# Mutations in an antibody Fv modelled against hemerythrin

The target was hemerythrin from Acidobacteriota: MALITWDARLETGHPTIDEQHKALIDAYNALHYAMKQGKGKDELHKVLSFLADYTVSHFRMEEDLMAAHAYAGAQRHKELHADLVAKVTDLVHKLNSGQAMLTLQVMDFLEGWLVEHIQGEDYRLAQALRA

The starting Fv, with each chain numbered sequentially, was: VH: QVQLQQSAAELARPGASVKMSCKASGYNFTIHKMHWIKQRPGQGLEWIGYIRPGLGKIEYNQKFRDKTTLTADKSSSTAYMQLSSLTSEDSAVYYCARYAAFGDNSAYWGQGTLVTVSA VL: QAVVTQESALTTSPGETVTLTCRSSTGAVGDDHYANWVQEKPDHLFTGLIGGDFNRVPGVPARFSGSLIGDKAALTITGAQTEDEAIYFCALSSLDDSVFGGGTKLTVL

Predicted complex (target, then binder):
Amino acid sequence: MALITWDARLETGHPTIDEQHKALIDAYNALHYAMKQGKGKDELHKVLSFLADYTVSHFRMEEDLMAAHAYAGAQRHKELHADLVAKVTDLVHKLNSGQAMLTLQVMDFLEGWLVEHIQGEDYRLAQALRA
Amino acid sequence: QVQLQQSAAELARPGASVKMSCKASGYNFTIHKMHWIKQRPGQGLEWIGYIRPGLGKIEYNQKFRDKTTLTADKSSSTAYMQLSSLTSEDSAVYYCARYAAFGDNSAYWGQGTLVTVSA
Amino acid sequence: QAVVTQESALTTSPGETVTLTCRSSTGAVGDDHYANWVQEKPDHLFTGLIGGDFNRVPGVPARFSGSLIGDKAALTITGAQTEDEAIYFCALSSLDDSVFGGGTKLTVL
Repeated sequence: MALITWDARLETGHPTIDEQHKALIDAYNALHYAMKQGKGKDELHKVLSFLADYTVSHFRMEEDLMAAHAYAGAQRHKELHADLVAKVTDLVHKLNSGQAMLTLQVMDFLEGWLVEHIQGEDYRLAQALRA
Repeated sequence: QVQLQQSAAELARPGASVKMSCKASGYNFTIHKMHWIKQRPGQGLEWIGYIRPGLGKIEYNQKFRDKTTLTADKSSSTAYMQLSSLTSEDSAVYYCARYAAFGDNSAYWGQGTLVTVSA
Repeated sequence: QAVVTQESALTTSPGETVTLTCRSSTGAVGDDHYANWVQEKPDHLFTGLIGGDFNRVPGVPARFSGSLIGDKAALTITGAQTEDEAIYFCALSSLDDSVFGGGTKLTVL
């Protein structure tokens, strides 16, 4: 059972952004599925690390689009990206070193964060790119 | 200042419905789950359910699924709970709450809405 | 459905350390569930204390801390004070639900 089901409410209208958002949501749902199946910590850490790496790559793509378009909201949007990346990167390092076990809290946070960011910040970016 | 401001006490007859509200201010309403909790006099806490306002995802405690309807209005940052087919067992104080979460350890409880069901 | 178990009552004295616990019937806290700790004081005053990452809610005194002890969530009050006399609930949450324990009445004599 997916925590986030892709539908029209998540569409920004930009093909590349939407494609990568679908991939992010698929990775998020894969982590949830692994947790529901009772997978071991090593497997959960691998799936979380993949999600984190893909998030960084996706944010870089969006920031390249912002720069190419001279997007007026770029600075604030990049700050939101950097803040999330720092939190997730720190968590992954702690999990890999045995200093944390917080995948449920990350899942809960990411559910809310991803939906709000897609519907708000990324939607506004996509609209600016079409203008 | 973050606040969860709940609507006024309700006095209702058996069989009626009541709808109460929880207005959030001072944080991003769309990101966080809004939980609803029941406390009858002299009793502990019963979790009713939550709504996550972004896509309107709702989860109910099975006990309350046929009793309650949760909704949210993102534009006013307000969550709602409707109780239907009221009985004396529904007389309680009902709370909305935001739990502490990863990346944001703030937690907030509304002041409660008293519902009294009497003939 | 999960059953969340807490001690029904504990008694301590000012200056002592006391630990309250919270267990799910369906799995280890931290793997399947995360805990939020809530204090109830007279007149239905609810205050969040500790989140699932064991950080204190802003404004909560440093004597309150959260941890895992084995497969249970734990709330520790280091140097209990008379104003800590209250009922303490844990809420154990998954992504799909949340379940309150029965609450622990803490008496400080």

All structures and binding effects described here were computed, and none was measured.

## Heavy Ile31Asn

Heavy Ile31Asn, in CDR-H1, was computed to be unfavorable relative to the starting design, which remained the current lead. Asparagine still lay against target Gly112 and Glu116, but heavy Thr30 lost target Glu116, and heavy Leu55 shifted its packing from target Arg9 and Leu10 toward Glu111. The branched, nonpolar isoleucine may have seated the neighboring loops better.

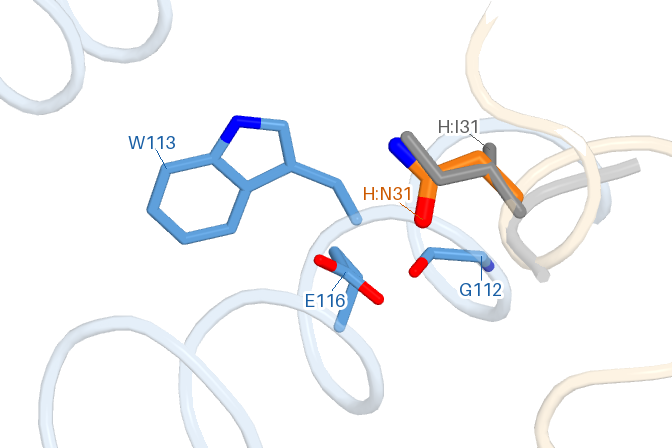
Heavy Ile31Asn is shown with target Gly112, Trp113 and Glu116, with the old side chain gray, the new one orange and target residues blue. Only one of the repeated predictions is pictured each time, with dashes for its possible hydrogen bonds; a bond that most other predictions lack is treated as absent in the text.

## Light Ser94Gly/Leu95Asn

Predicted affinity increased with light Ser94Gly/Leu95Asn, in CDR-L3, and this candidate became the current lead. Leu95 had packed against target Leu3, Leu104, Met107 and Asp108; asparagine kept Leu104 and hydrogen-bonded to target His32. Gly94 grazed target Leu104, whereas serine had made no stable contact. Heavy Ile31 also reached target Phe109, and the heavy Ala100 backbone bonded to target Gln105. The new polar contacts may have outweighed the lost packing, although this comparison could not separate the mutations.

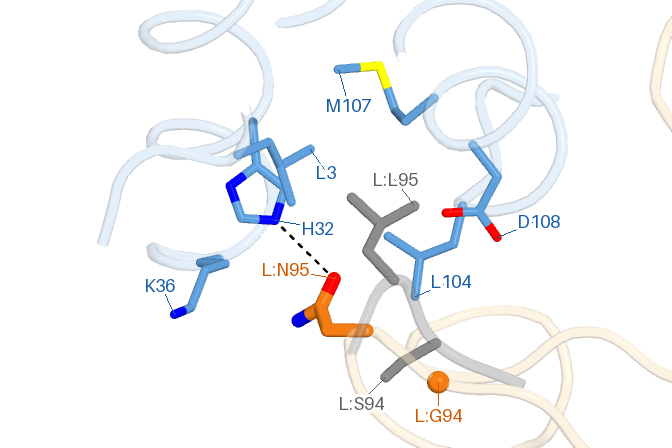
Light Ser94Gly/Leu95Asn is shown with target Leu3, His32, Lys36, Leu104, Met107 and Asp108.

## Light Gly52Ala/Asp53Thr

Light Gly52Ala/Asp53Thr, in CDR-L2, was expected to hurt binding considerably and was discarded. Alanine packed against target Gln105, which glycine had only brushed, but the backbone hydrogen bond from position 53 to Gln105 disappeared. Heavy Ile31 lost target Phe109 and Trp113, and heavy Phe102 lost target Leu91. An added methyl group or a β-branched neighbor could have disturbed the loop's close approach.

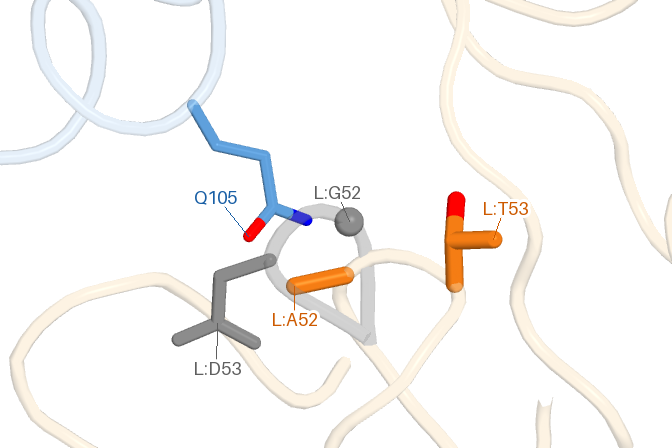
Light Gly52Ala/Asp53Thr is shown with target Gln105.

## Heavy Arg52Asn/Leu55Tyr

By the model, the CDR-H2 candidate heavy Arg52Asn/Leu55Tyr was much less likely to bind than the current lead. Arg52 had formed salt bridges with target Asp108 and Glu111 and bonded to the Asp108 backbone; the short, neutral asparagine merely skimmed target Gly112. Tyr55 packed against target Glu111 and Val115, but lacked leucine's contacts with target Arg9 and Leu10, including a backbone hydrogen bond to Arg9. Heavy Asn28 also lost target Glu116. Poorer charge pairing and poorer fit may both have contributed.

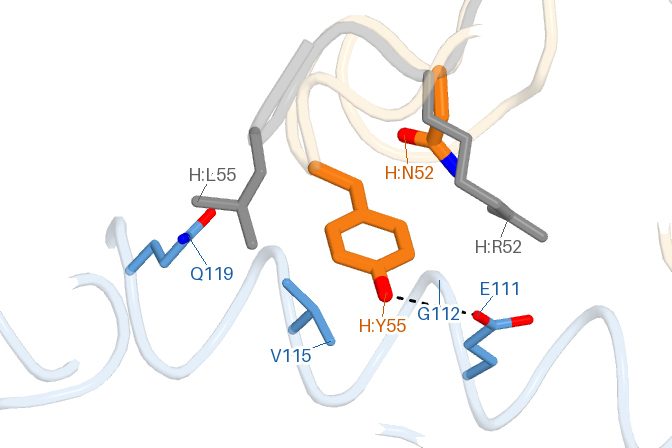
Heavy Arg52Asn/Leu55Tyr is shown with target Glu111, Gly112, Val115 and Gln119, with the old binder superposed on the new pose.

## Heavy Lys33Asp/light Asp53Gly

Heavy Lys33Asp/light Asp53Gly was computed to be strongly unfavorable and was not retained. In the current lead, heavy Lys33 formed a salt bridge with target Asp108, and the light Asp53 backbone bonded to target Gln105. The candidate could not be placed reliably, so its contacts were unknown. Repulsion between the new aspartate and target Asp108 was a plausible cause, as was a looser CDR-L2.

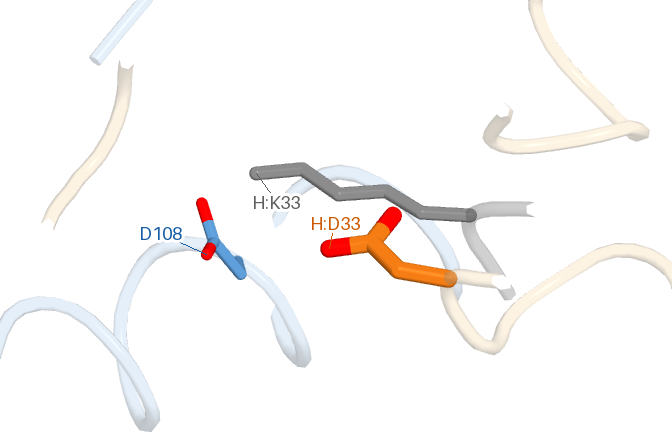
Heavy Lys33Asp is shown with target Asp108.

## Heavy Arg52Tyr/light Asn95Ile

With heavy Arg52Tyr/light Asn95Ile, predicted affinity decreased sharply, leaving the current lead in place. Tyrosine hydrogen-bonded to the backbone of target Asp108 and Gly112 but could not replace arginine's salt bridges. Isoleucine packed against target His32 and Leu104 without asparagine's hydrogen bond. Both positions stayed in contact, which suggested that touching the target was no substitute for matching its charge and polarity.

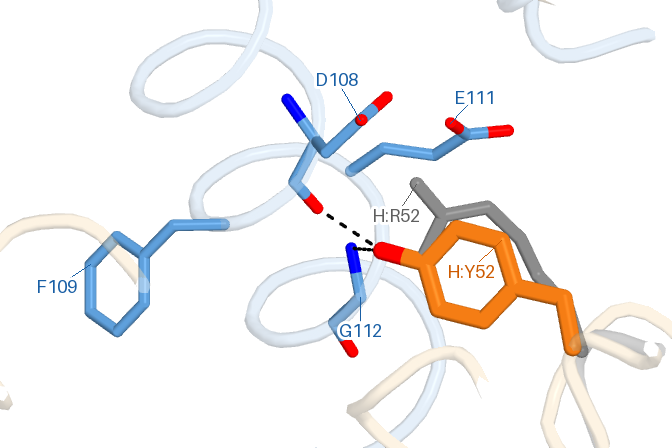
Heavy Arg52Tyr is shown with target Asp108, Phe109, Glu111 and Gly112.

## Heavy Lys57Tyr/light Asp32Asn

The pair heavy Lys57Tyr/light Asp32Asn was expected to hurt binding and was set aside. In CDR-H2, position 57 exchanged a salt bridge with target Glu111 for a hydrogen bond to the target Thr5 backbone. Light position 32 stayed marginal to target Leu104. Heavy Tyr50 and light Asn95 gained bonds to the backbone of target Met1, but contacts with a potentially mobile terminus may have been poor compensation for the ion pair.

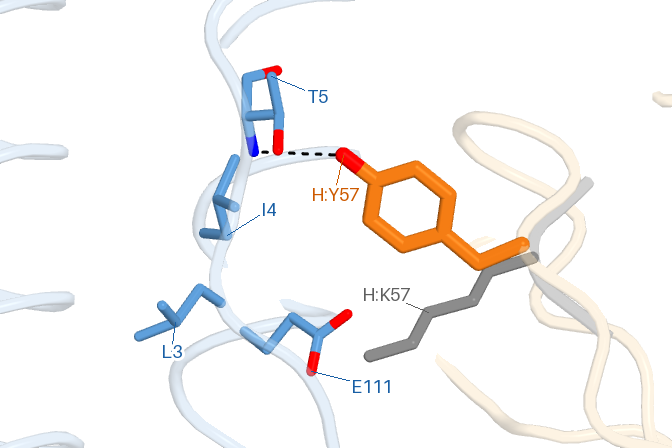
Heavy Lys57Tyr is shown with target Leu3, Ile4, Thr5 and Glu111.

## Heavy Asn28Lys/Ile31Tyr

Heavy Asn28Lys/Ile31Tyr, in CDR-H1, was far less likely to bind, by the model, and was dropped. Asn28 had hydrogen-bonded to target Glu116, whereas lysine placed its positive charge near target Arg76. Tyr31 kept target Trp113 and Glu116 but lost Phe109 and Gly112. Heavy Thr30 gained a bond to target Glu116, yet heavy Arg52 lost its salt bridge with target Asp108. Repulsion, an ill-fitting ring or both could have been responsible.

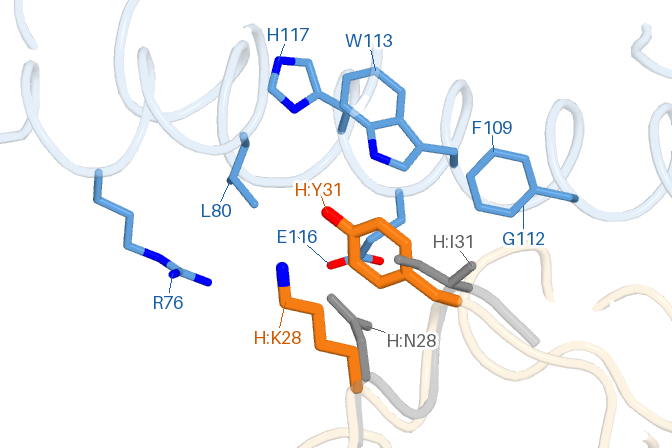
Heavy Asn28Lys/Ile31Tyr is shown with target Arg76, Leu80, Phe109, Gly112, Trp113, Glu116 and His117.

## Heavy Asn28Thr/Leu55Arg

A large decrease in predicted affinity followed heavy Asn28Thr/Leu55Arg, so neither mutation was kept. Threonine made no lasting contact in place of asparagine's bond to target Glu116. Arginine retained only target Val115 from leucine's site, giving up Arg9 and Leu10, and framework residue heavy Lys74 lost its hydrogen bond to target Gln119. Like tyrosine earlier, arginine seemed a poor match for this largely nonpolar patch, though neither was tested alone.

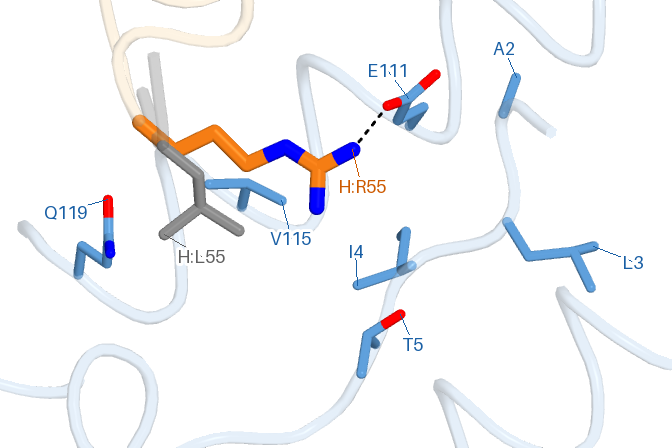
Heavy Leu55Arg is shown with target Ala2, Leu3, Ile4, Thr5, Glu111, Val115 and Gln119.

## Heavy Ile31Gln/Lys57Asp

Heavy Ile31Gln/Lys57Asp was computed to be highly unfavorable, and the current lead stood. Glutamine kept only target Glu116, leaving Phe109, Gly112 and Trp113. Asp57 made no persistent contact where lysine had paired with target Glu111, and heavy Asn28 lost target Glu116. The result was consistent with a preference for a compact hydrophobe at position 31 and a cation at position 57.

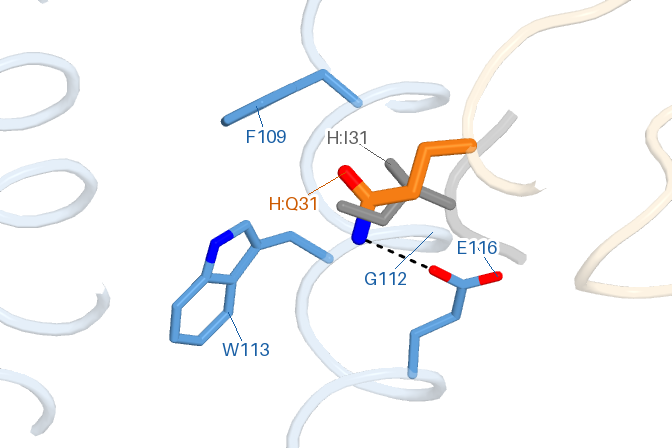
Heavy Ile31Gln is shown with target Phe109, Gly112, Trp113 and Glu116.

## Light Gly30Leu

Light Gly30Leu, in CDR-L1, was expected to help binding and was carried into the current lead. Glycine had made no stable contact, whereas leucine packed against Met101 in a target loop. No other contact changed, so the benefit probably came from burying additional nonpolar surface.

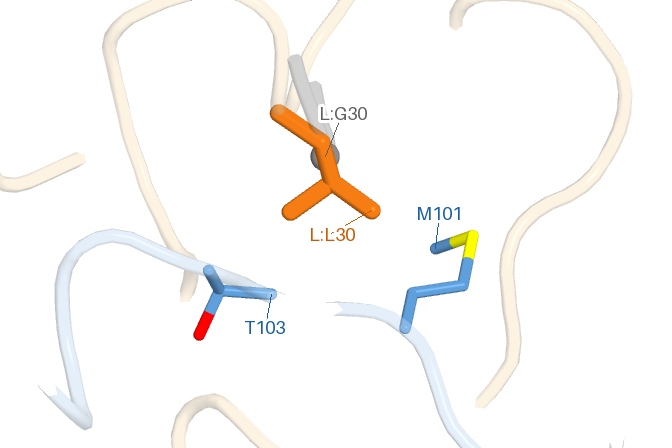
Light Gly30Leu is shown with target Met101 and Thr103.

## Heavy Ala101Ser/light Leu30Tyr

By the model, heavy Ala101Ser/light Leu30Tyr was more likely to bind, and it replaced the current lead. Tyrosine kept target Met101 and extended to Thr103, while light Asn95 lost some packing against target Leu3. In CDR-H3, serine only grazed target Gln105 and Phe109, as alanine had. The broader aromatic contact offered an explanation, but a contribution from serine could not be excluded.

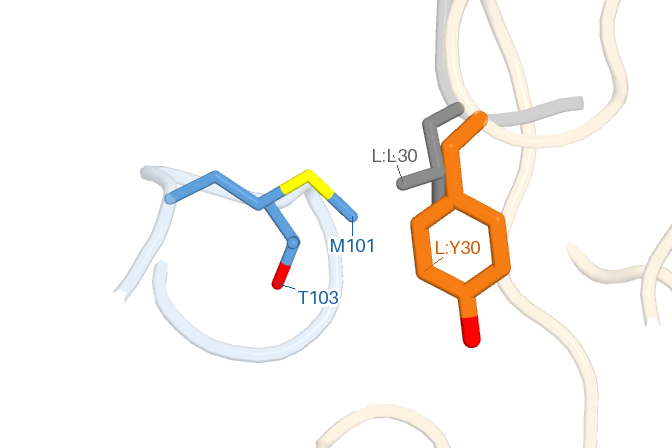
Light Leu30Tyr is shown with target Met101 and Thr103.

## Heavy Gly103Gln/light His33Val

Predicted affinity decreased steeply for heavy Gly103Gln/light His33Val, which was not adopted. Glycine, in CDR-H3, had scarcely reached target Lys87. Glutamine packed against it and hydrogen-bonded to its backbone and to target Asp90, while heavy Phe102 lost Lys87. Light position 33 remained peripheral to target Leu104. These contacts did not explain so large a decline; either mutation might have strained its loop.

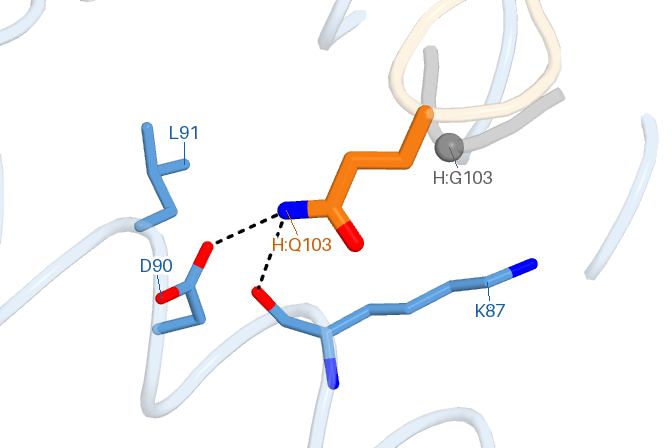
Heavy Gly103Gln is shown with target Lys87, Asp90 and Leu91.

## Heavy Ser101Thr/Gly103Trp

Heavy Ser101Thr/Gly103Trp was computed to be unfavorable, and the current lead was retained. Threonine, like serine, only brushed target Gln105 and Phe109. Tryptophan packed against target Lys87, Val88, Leu91, Val106, Phe109 and Leu110, but heavy Phe102 lost Lys87 and Phe109, and light Tyr30 lost target Met101. As with glutamine, a side chain at position 103 appeared to compete with Phe102.

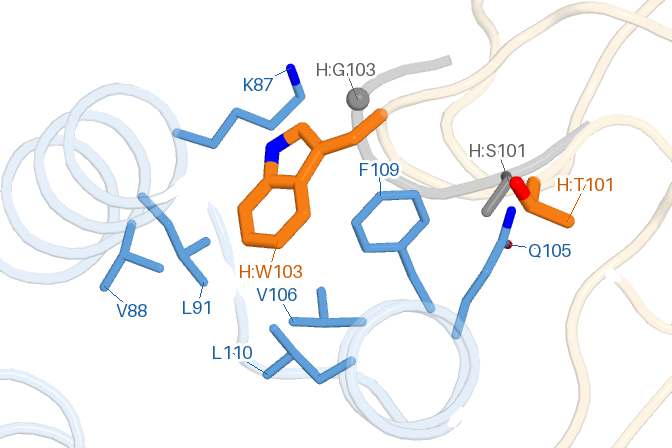
Heavy Ser101Thr/Gly103Trp is shown with target Lys87, Val88, Leu91, Gln105, Val106, Phe109 and Leu110.

## Light Asn95Leu

The reversion light Asn95Leu was expected to hurt binding, so asparagine stayed. Leucine packed against target Ala2, His32, Leu104, Met107 and Asp108, but the hydrogen bond to His32 was lost, as was heavy Ile31's contact with target Phe109. This single mutation isolated position 95 and suggested that a specific polar bond was worth more there than wider packing.

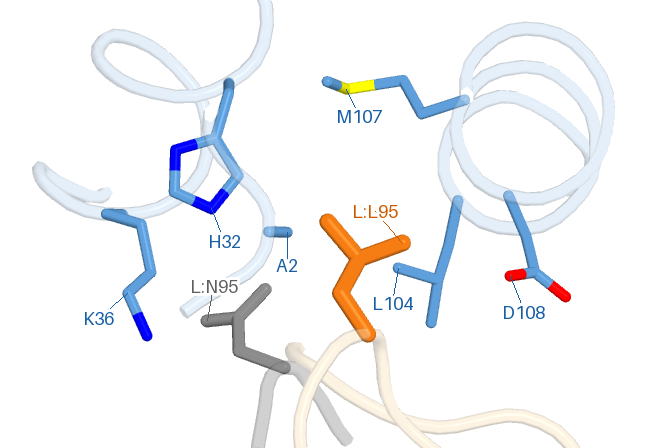
Light Asn95Leu is shown with target Ala2, His32, Lys36, Leu104, Met107 and Asp108.

## The best design and the target's preferences

The best design carried heavy Ala101Ser and light Gly30Tyr/Ser94Gly/Leu95Asn. Its interface was modelled with confidence, and it was computed to be far more favorable than the starting Fv.

Its sequence was: VH: QVQLQQSAAELARPGASVKMSCKASGYNFTIHKMHWIKQRPGQGLEWIGYIRPGLGKIEYNQKFRDKTTLTADKSSSTAYMQLSSLTSEDSAVYYCARYASFGDNSAYWGQGTLVTVSA VL: QAVVTQESALTTSPGETVTLTCRSSTGAVYDDHYANWVQEKPDHLFTGLIGGDFNRVPGVPARFSGSLIGDKAALTITGAQTEDEAIYFCALSGNDDSVFGGGTKLTVL

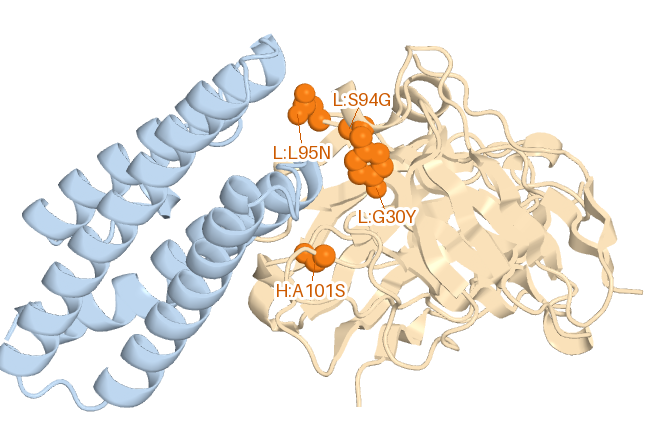
The final complex is shown with the target pale blue, the binder pale orange and side chains that differ from the start as orange spheres.

The predictions favored cations at heavy positions 33, 52 and 57, facing Asp108 and Glu111 on a target helix, although each was changed only alongside another mutation. They favored aliphatic packing from heavy Ile31 across target Phe109, Gly112 and Trp113, and from heavy Leu55 against target Arg9, Leu10 and Val115. Heavy Phe102, never varied, covered target Leu91, Val106 and Phe109, while light position 30 benefited from a large side chain against target Met101.

The favored polar contacts joined light Asn95 to target His32, heavy Asn28 to target Glu116, and the heavy Ala100 and light Asp53 backbones to target Gln105. The predictions argued against neutralizing or reversing the binder's interfacial positive charges, placing a cation near target Arg76, and enlarging heavy Gly103 or light Gly52. Added contact tended to be favorable where it left the existing anchors in place.